The target is a DUF1659 domain-containing protein from Gemella, possibly one domain of it: MKILKKVLHLNYNEPKGEKRVVKSYNFEVAPTAEDTALKEVGEELKKLIAKNIEDIVTSTKESL

The starting binder is a 121-residue nanobody: QVQLQESGGGLVQPGGSLRLSCAASGFTEDILVLSWVRQAPGEGREWVSFIMEYGDSIYYADSVKGRFTIARDNVKNTLYLLMDSLKSDDTAVYYCAKIQRSRGKKLESYWGQGTQVTVSS

Computed backbone of the complex, before any changes:
């Protein structure tokens, strides 16, 4: 199994009328980046801006 | 110890260009993020652009994409923001910020004092 692509997602909500819409900042990162390190960086990144980042996640694309 | 010093701000007409510089001691090992953040009067801070070490990822806010360019010069230990096609909405204090790991410790963020950019006819 080989990781081909990894993306760090910083998710936030915006009001749209009576609903909340989930939006994301998405950053492609090195496939070898460790998830724990990426979450740590994401927590520090969200301190730089006023927007309320509610969720920090990663996604991967892998070969079998 | 770690210091960030911005320069290059000023008054410019719409459509003009500026180059911001951020000189920093400590553009060395353990730097994870180098960034430009801005704050317009009466507004919260927002990302303008940053470089993340993990894969040399570069981010631009939608509002500046295609007009601004972030660049890092490791020889001079300087971060740049090249701003073209400036608009009045770009008026703000621009901050250089860095995220690095203290030796064997938690990540920490550091800020410069900011440089004023004013776009006005």
């Amino acid at each position: 199994m080989k990781i081909l692509k990894k993306v760090l997602h910083l998710n936030y909500n915006e009001p749209k009328g009576e609903k909340r819409v989930v939006k994301s900042y998405n950053f492609e990162v090195a496939p070898t980046a460790e998830d724990t390190a990426l979450k740590e960086v994401g927590e520090e990144l969200k301190k730089l801006i006023a927007k309320n980042i509610e969720d920090i996640v990663t996604s991967t694309k892998e070969s079998l | 110890q770690v210091q960030l010093q911005e320069s290059g701000g000023g008054l410019v007409q719409p459509g003009g260009s500026l180059r911001l510089s951020c000189a920093a001691s400590g553009f060395t090992e353990d730097i994870l993020v180098l960034s430009w953040v801005r704050q317009a009067p009466g507004e919260g801070r927002e990302w303008v652009s940053f470089i993340m070490e993990y894969g040399d990822s570069i981010y631009y806010a939608d509002s500046v994409k295609g007009r601004f360019t972030i660049a890092r010069d490791n020889v001079k230990n300087t971060l740049y923001l090249l701003m073209d096609s400036l608009k009045s909405d770009d008026t703000a204090v621009y901050y250089c910020a860095k995220i690095q790991r203290s030796r064997g410790k938690k990540l920490e963020s550091y800020w410069g004092q900011g440089t004023q950019v004013t776009v006005s006819s």

Numbering is sequential along each chain, with no antibody scheme applied. The target site spans a strand (Y25 to E28), the loop after it, and a helix where nonpolar A37, V41, L45 and L48 lie beside acidic E40 and E44. The binder starts with CDR2 along the strand and loop, CDR3 against the helix, and framework residues around the helix's end. All structures and binding effects here are computed estimates that still need experimental testing.

## Candidate 1

The edits are F to I at position 50 and Y to W at position 54, both in CDR2. F50 rests on target F27 and L45. Y54 touches target A33, L38 and V41 and shares a backbone hydrogen bond with A30.

In this variant, the predicted interaction is roughly preserved, and the start remains the running best. W54 keeps the bond and covers more of the target loop, while I50 loses target L45. A gain from the larger ring may offset a loss from the smaller side chain.

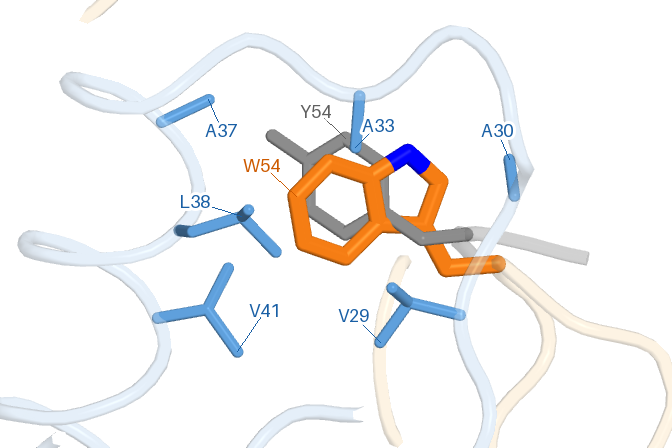
Y to W at position 54 near target V29, A30, A33 and V41, with the old side chain gray, the new one orange and target residues blue. These views use one predicted model apiece and draw its polar contacts as dashes; a bond that most other predictions lack is treated as absent in the text.

## Candidate 2

CDR2 takes M to F at position 52 and G to P at position 55. M52 contacts target F27, and G55 grazes target A30.

Following these edits, predicted binding is enhanced, and this becomes the running best. The pose shifts: F52 meets target F27, V29 and L45, P55 meets target E28 and V29, and binder V37 and W47 engage target L48. The phenyl ring plausibly fills nonpolar space between strand and helix while proline stiffens the loop, but their contributions cannot be separated.

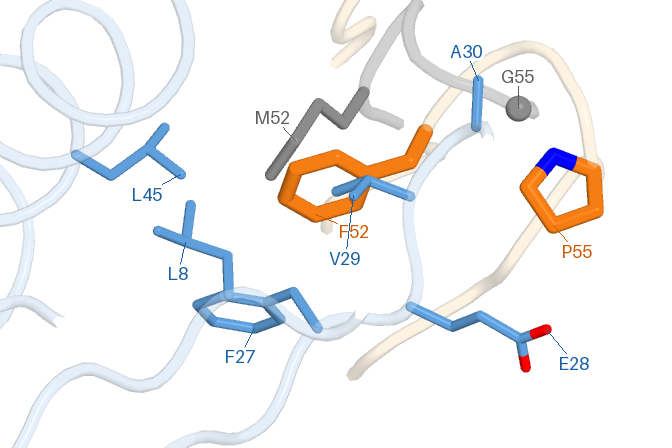
M to F at position 52 and G to P at position 55, with target F27, E28, V29 and L45.

## Candidate 3

The edits are Y to W at position 59 in CDR2 and L to R at position 107 in CDR3. Y59 lies on target F27 and hydrogen-bonds to the E28 backbone. L107 touches target E40, V41 and E44.

Modelled against the target, the variant shows a large loss in affinity and is dropped. No reliable pose emerges. Losing the tyrosine hydroxyl or putting a charge beside target V41 could each be responsible.

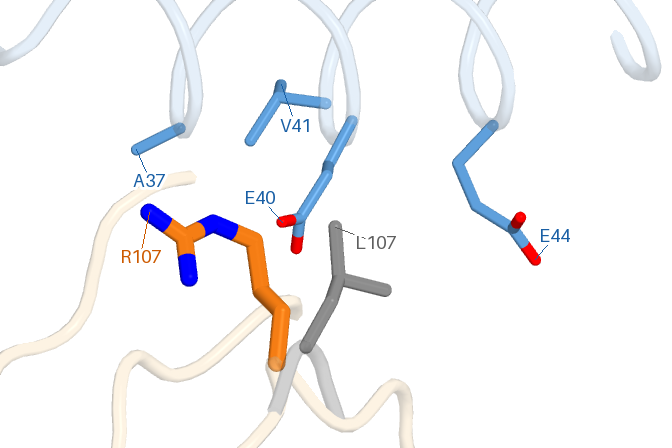
L to R at position 107, overlaid on the earlier pose beside target A37, E40, V41 and E44.

## Candidate 4

This candidate has F to M at position 50 and L to H at position 107. F50 contacts target F27, L45 and L48, and L107 contacts target E40, V41 and E44.

With these in place, the binder is predicted to underperform the running best. H107 hydrogen-bonds to target E40, but binder R101 loses its salt bridge there, and M50 no longer reaches target L48. The new polar contacts apparently do not repay those losses.

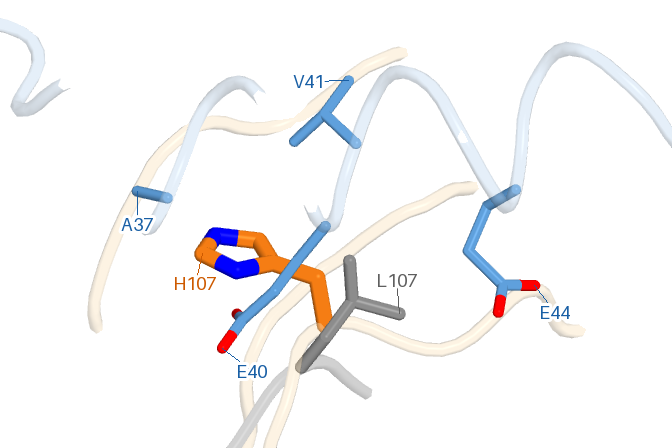
L to H at position 107, with target A37, E40, V41 and E44.

## Candidate 5

CDR2 takes F to W at position 50, F to Y at 52, S to Y at 57 and Y to I at 59. The old aromatics all touch target F27, while S57 and Y59 hydrogen-bond to the target E28 backbone.

These edits leave a much weaker predicted binder. The pose shifts, both hydrogen bonds vanish, and Y52 leaves target F27 and L45. Y57 spreads along the target loop, which seems a poor substitute for anchoring to the strand.

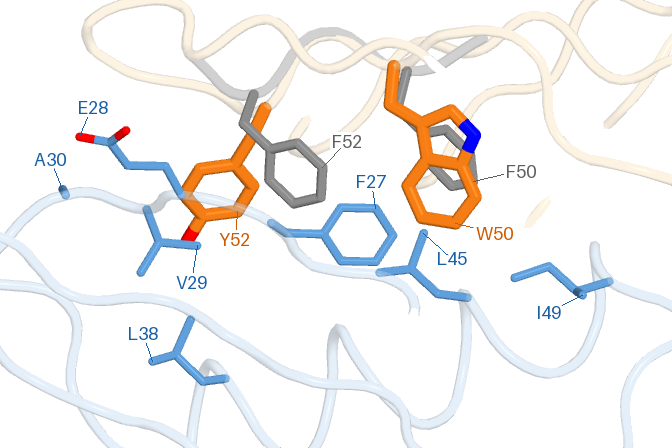
F to Y at position 52 and F to W at position 50, with target F27, V29, L38 and L45.

## Candidate 6

CDR3 takes Q to A at position 100 and K to R at position 106. Neither old residue touches the target consistently.

Given these edits, the variant is expected to roughly equal the running best in binding, and it is not carried forward. Neither new residue makes a lasting contact, which probably explains the tolerance.

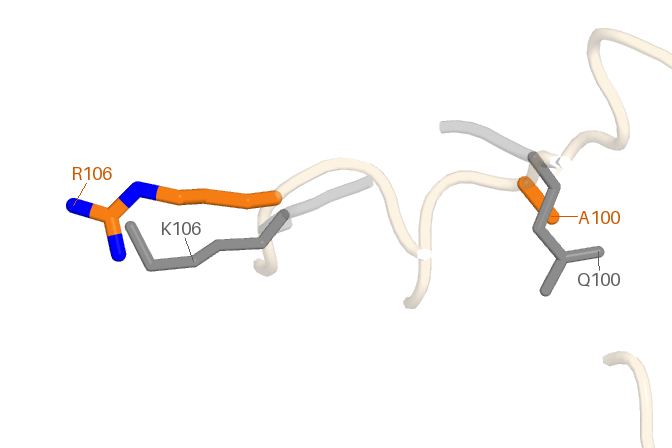
Q to A at position 100 and K to R at position 106, with no target residue near enough to draw.

## Candidate 7

The edits are F to Y at position 52, S to D at 57, Y to N at 59 and I to A at 99. F52 touches target F27, V29 and L45, S57 and Y59 hold the target E28 backbone, and I99 in CDR3 brushes target E44 and L45.

In this variant, the predicted interaction is greatly weakened. Its placement is too uncertain to assign contacts. Repulsion between D57 and target E28 is one possible cause, and lost nonpolar surface is another.

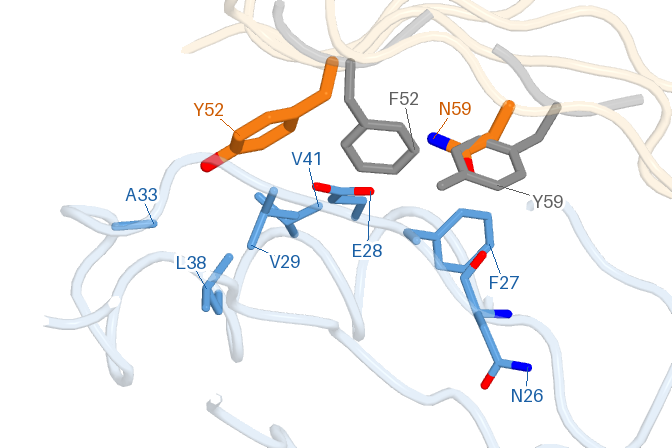
F to Y at position 52 and Y to N at position 59, with target F27, E28 and V29.

## Candidate 8

The edits are S to T at position 57 and Y to H at position 59. Both old residues hydrogen-bond to the target E28 backbone.

Following these edits, computed binding is sharply reduced. T57 and H59 keep those bonds, so the local contacts do not explain the drop. Farther away, binder V37 and W47 lose target L48, suggesting that the framework sits differently.

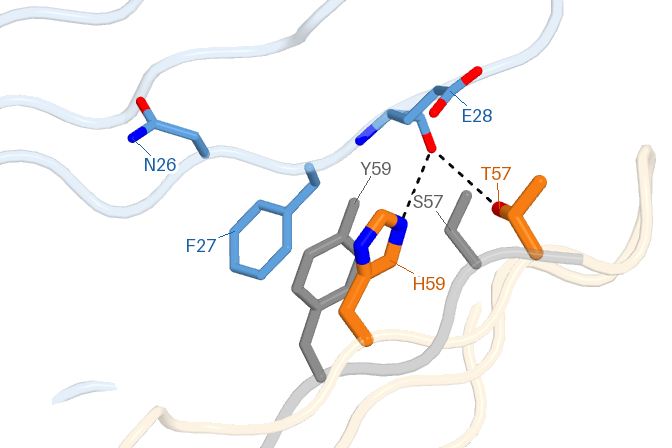
Y to H at position 59 and S to T at position 57, with target N26, F27 and E28.

## Candidate 9

CDR2 takes Y to A at position 54 and Y to F at position 59. Y54 lies against target A30, bonded backbone to backbone, and Y59 engages target F27 and E28.

Modelled against the target, the variant shows a large loss in affinity. A54 only skims target A30. F59 still touches the strand but has no hydroxyl to bond with its backbone. Either lost hydrogen bond could matter, as could binder W47 leaving target L48.

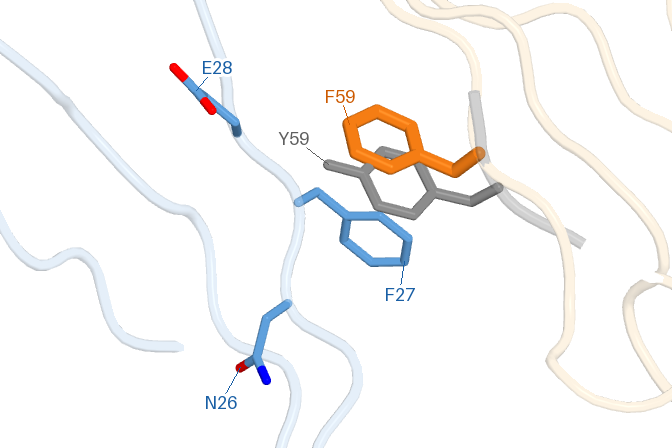
Y to F at position 59, with target N26, F27 and E28.

## Candidate 10

The edits are I to F at position 31 in CDR1 and Y to W at position 59. I31 touches target A33, A37, L38 and V41, while Y59 holds target F27 and E28.

With these in place, the binder is predicted to underperform the running best by a wide margin. F31 makes no stable contact, and W59 lies on target Y25 and F27 without the E28 bond. The larger side chains may not fit where their predecessors sit.

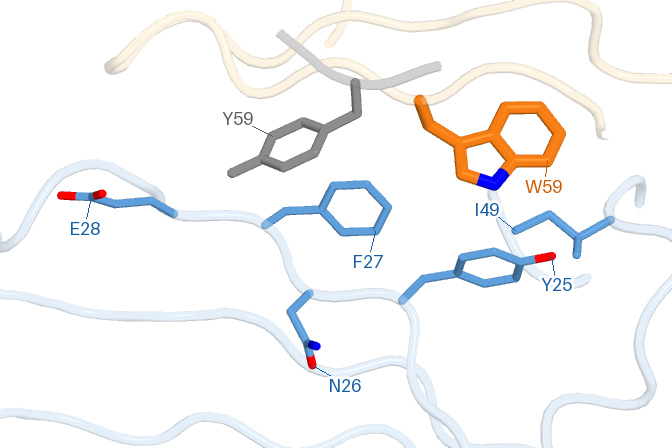
Y to W at position 59, with target Y25, F27 and E28.

## Candidate 11

This candidate has I to K at position 31 and L to K at position 107. Both old residues contact the target helix, including V41.

These edits leave a far weaker predicted binder, with no dependable pose. Although target E40 and E44 are nearby, burying lysine against nonpolar surface probably costs more than charge attraction returns.

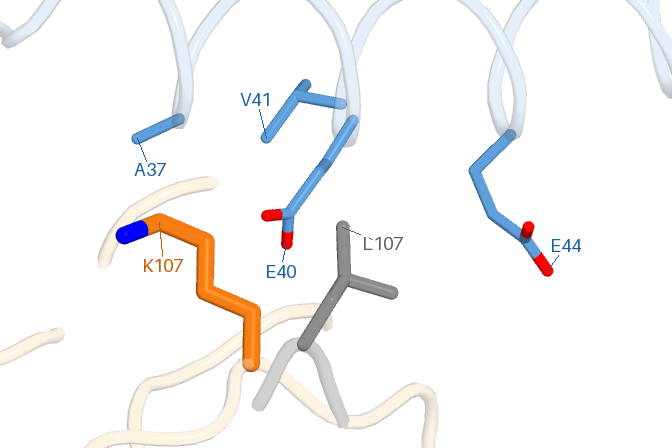
L to K at position 107, overlaid on the earlier pose beside target A37, E40, V41 and E44.

## Candidate 12

CDR3 takes I to V at position 99 and S to E at position 109. Both old residues lightly touch target E44, and I99 also grazes target L45.

Given these edits, the variant is expected to fall far short of the running best in binding. The modelled complex is uncertain. E109 may be repelled by the acidic helix, though the shorter V99 could also contribute.

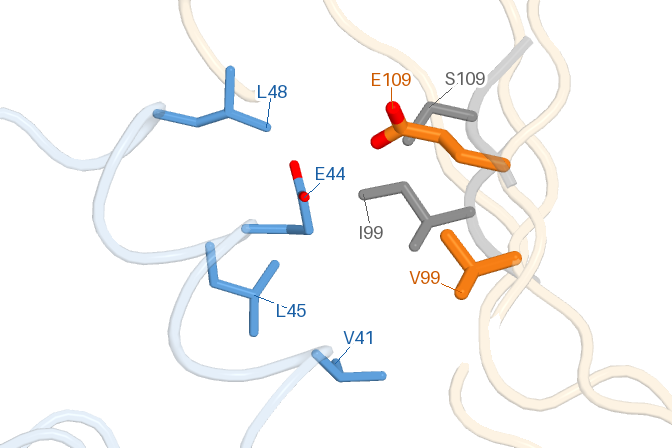
I to V at position 99 and S to E at position 109, with target V41, E44, L45 and L48.

## Candidate 13

The edits are S to Y at position 57 and Y to N at position 59, the pair bonded to the target E28 backbone.

In this variant, the predicted interaction is weakened. N59 keeps its bond, while Y57 trades its own for contact with target E28 through P31. Binder V37 and F50 also lose target L48. The added bulk seems not to replace what the small serine provides.

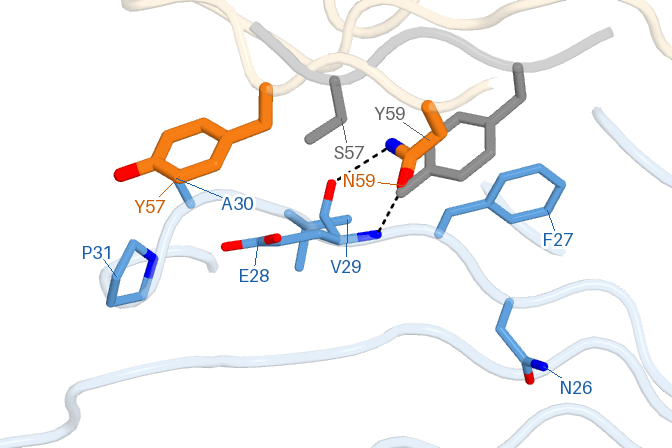
S to Y at position 57 and Y to N at position 59, with target N26 through P31.

## Candidate 14

The edits are Y to R at position 54 and S to H at position 109. Y54 contacts target A30 and bonds to its backbone, while S109 just reaches target E44.

Following these edits, predicted binding is enhanced, giving a new running best. R54 only skims the target loop, but H109 rests against target E40 and E44 and hydrogen-bonds to E40, which loses its salt bridge to binder R101. Binder L32 and I99 gain target V41. Better helix coverage is a likely reason, although neither edit is tested alone.

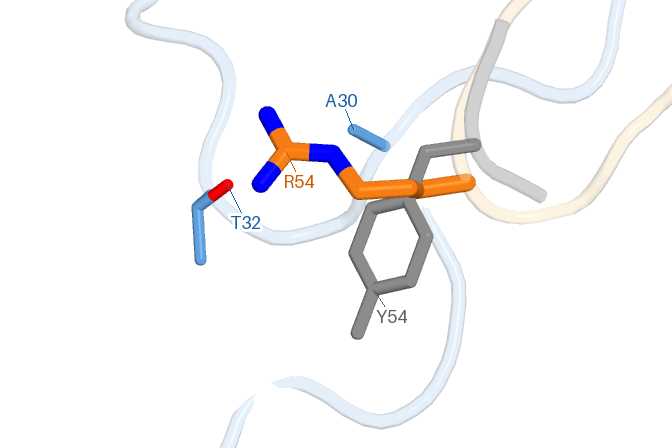
Y to R at position 54, with target A30 and T32.

## Candidate 15

This candidate has F to N at position 50 and L to F at position 107. F50 touches target F27, L45 and L48, and L107 now touches target A37 and E40.

Modelled against the target, the variant shows a large loss in affinity. The pose shifts, and F107 adds target V41, but N50 hardly reaches target F27. A small polar side chain probably leaves this hydrophobic patch poorly covered.

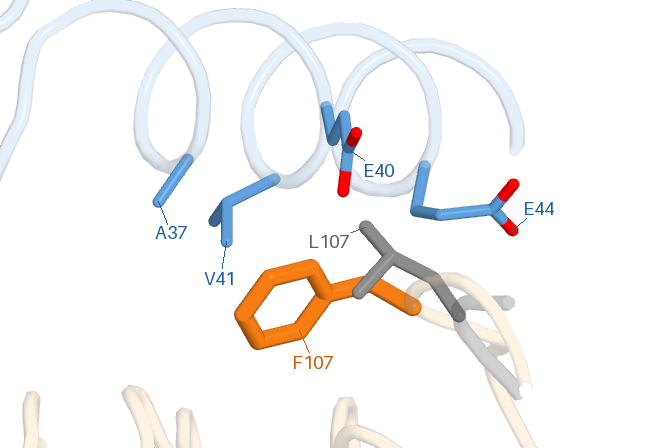
L to F at position 107 beside target A37, E40 and V41, with the old binder overlaid on the new pose.

## Candidate 16

The edits are R to Y at position 54, Y to K at 59, R to Y at 101 and L to E at 107. R54 brushes the target loop, Y59 holds target F27 and E28, R101 forms a salt bridge with target E34, and L107 touches target A37 and E40.

With these in place, the binder is predicted to greatly underperform the running best, and no trustworthy pose results. Placing E107 beside target E40 and removing the Y59 ring are both plausible causes.

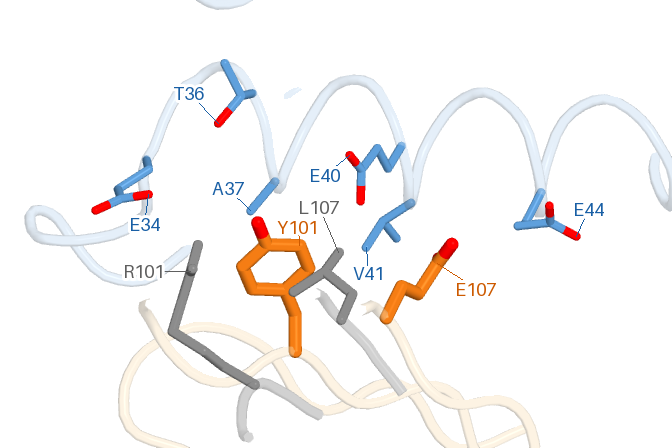
L to E at position 107 and R to Y at position 101, with target E34, A37, E40 and E44.

## Candidate 17

CDR1 takes I to F at position 31, L to Y at 32 and L to M at 34, and CDR3 takes L to I at 107. I31 and L34 currently make no steady contact. L32 touches target V41, and L107 touches target A37 and E40.

These edits leave a stronger predicted binder, which becomes the running best. Y32 covers target A33, A37 and V41, I107 adds target V41, and binder H109 moves its hydrogen bond to target E44. F31 and M34 stay unengaged. Fuller packing on the helix may explain the combined gain.

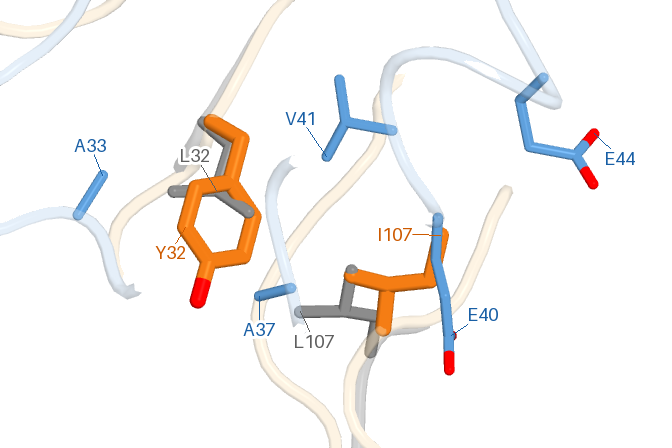
L to I at position 107 and L to Y at position 32, with target A33, A37, E40 and V41.

## Candidate 18

CDR3 takes R to Y at position 101 and K to W at position 106. R101 grazes target T32 and E34, and K106 grazes target E40.

Given these edits, the variant is expected to fall far short of the running best in binding. Y101 meets target A37 as binder I107 loses it, and W106 finds no stable partner. The old positive charges may have favored this acidic surface even without close contact.

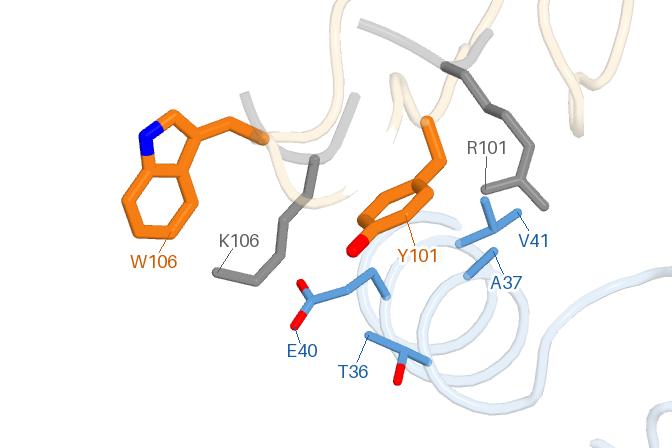
K to W at position 106 and R to Y at position 101 beside target A37 and E40, with the old binder overlaid on the new pose.

## Overall best and design lessons

Candidate 17, which also carries the edits of candidates 2 and 14, is the overall best. Its interface is confidently modelled, and it is predicted to bind far better than the start.

Its sequence is: QVQLQESGGGLVQPGGSLRLSCAASGFTEDFYVMSWVRQAPGEGREWVSFIFERPDSIYYADSVKGRFTIARDNVKNTLYLLMDSLKSDDTAVYYCAKIQRSRGKKIEHYWGQGTQVTVSS

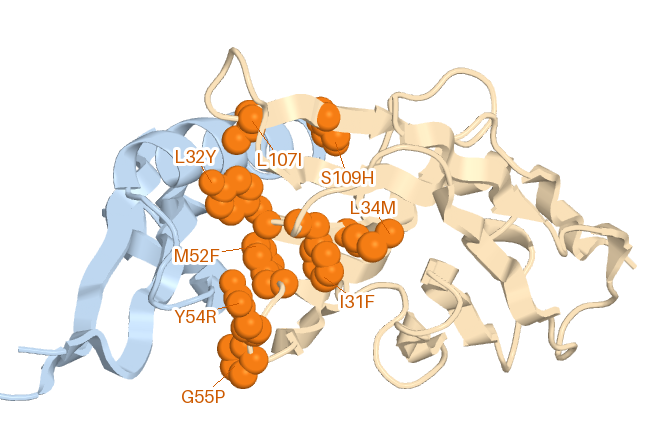
The final complex, with the target pale blue, the binder pale orange and side chains that differ from the start as orange spheres.

Because edits always come in groups, preferences at single positions are inferences. Along the target strand, the predictions favor hydrophobic binder residues at 50 and 52 over target F27 and neighboring L45. Phenylalanine serves at both, though I50 is tolerated in the starting background. They also favor P55, with S57 and Y59 bonding to the target E28 backbone. Every candidate that replaces Y59 fares worse, even when its bond survives.

On the helix, the predictions favor aromatic Y32 and aliphatic I99 and I107 around target V41, a hydrogen-bonding H109 beside target E44, and framework V37, W47 and W111 around target L48. They disfavor either charge at binder position 107, acids at 57 or 109, a small polar residue at 50, and replacing both R101 and K106 with aromatics.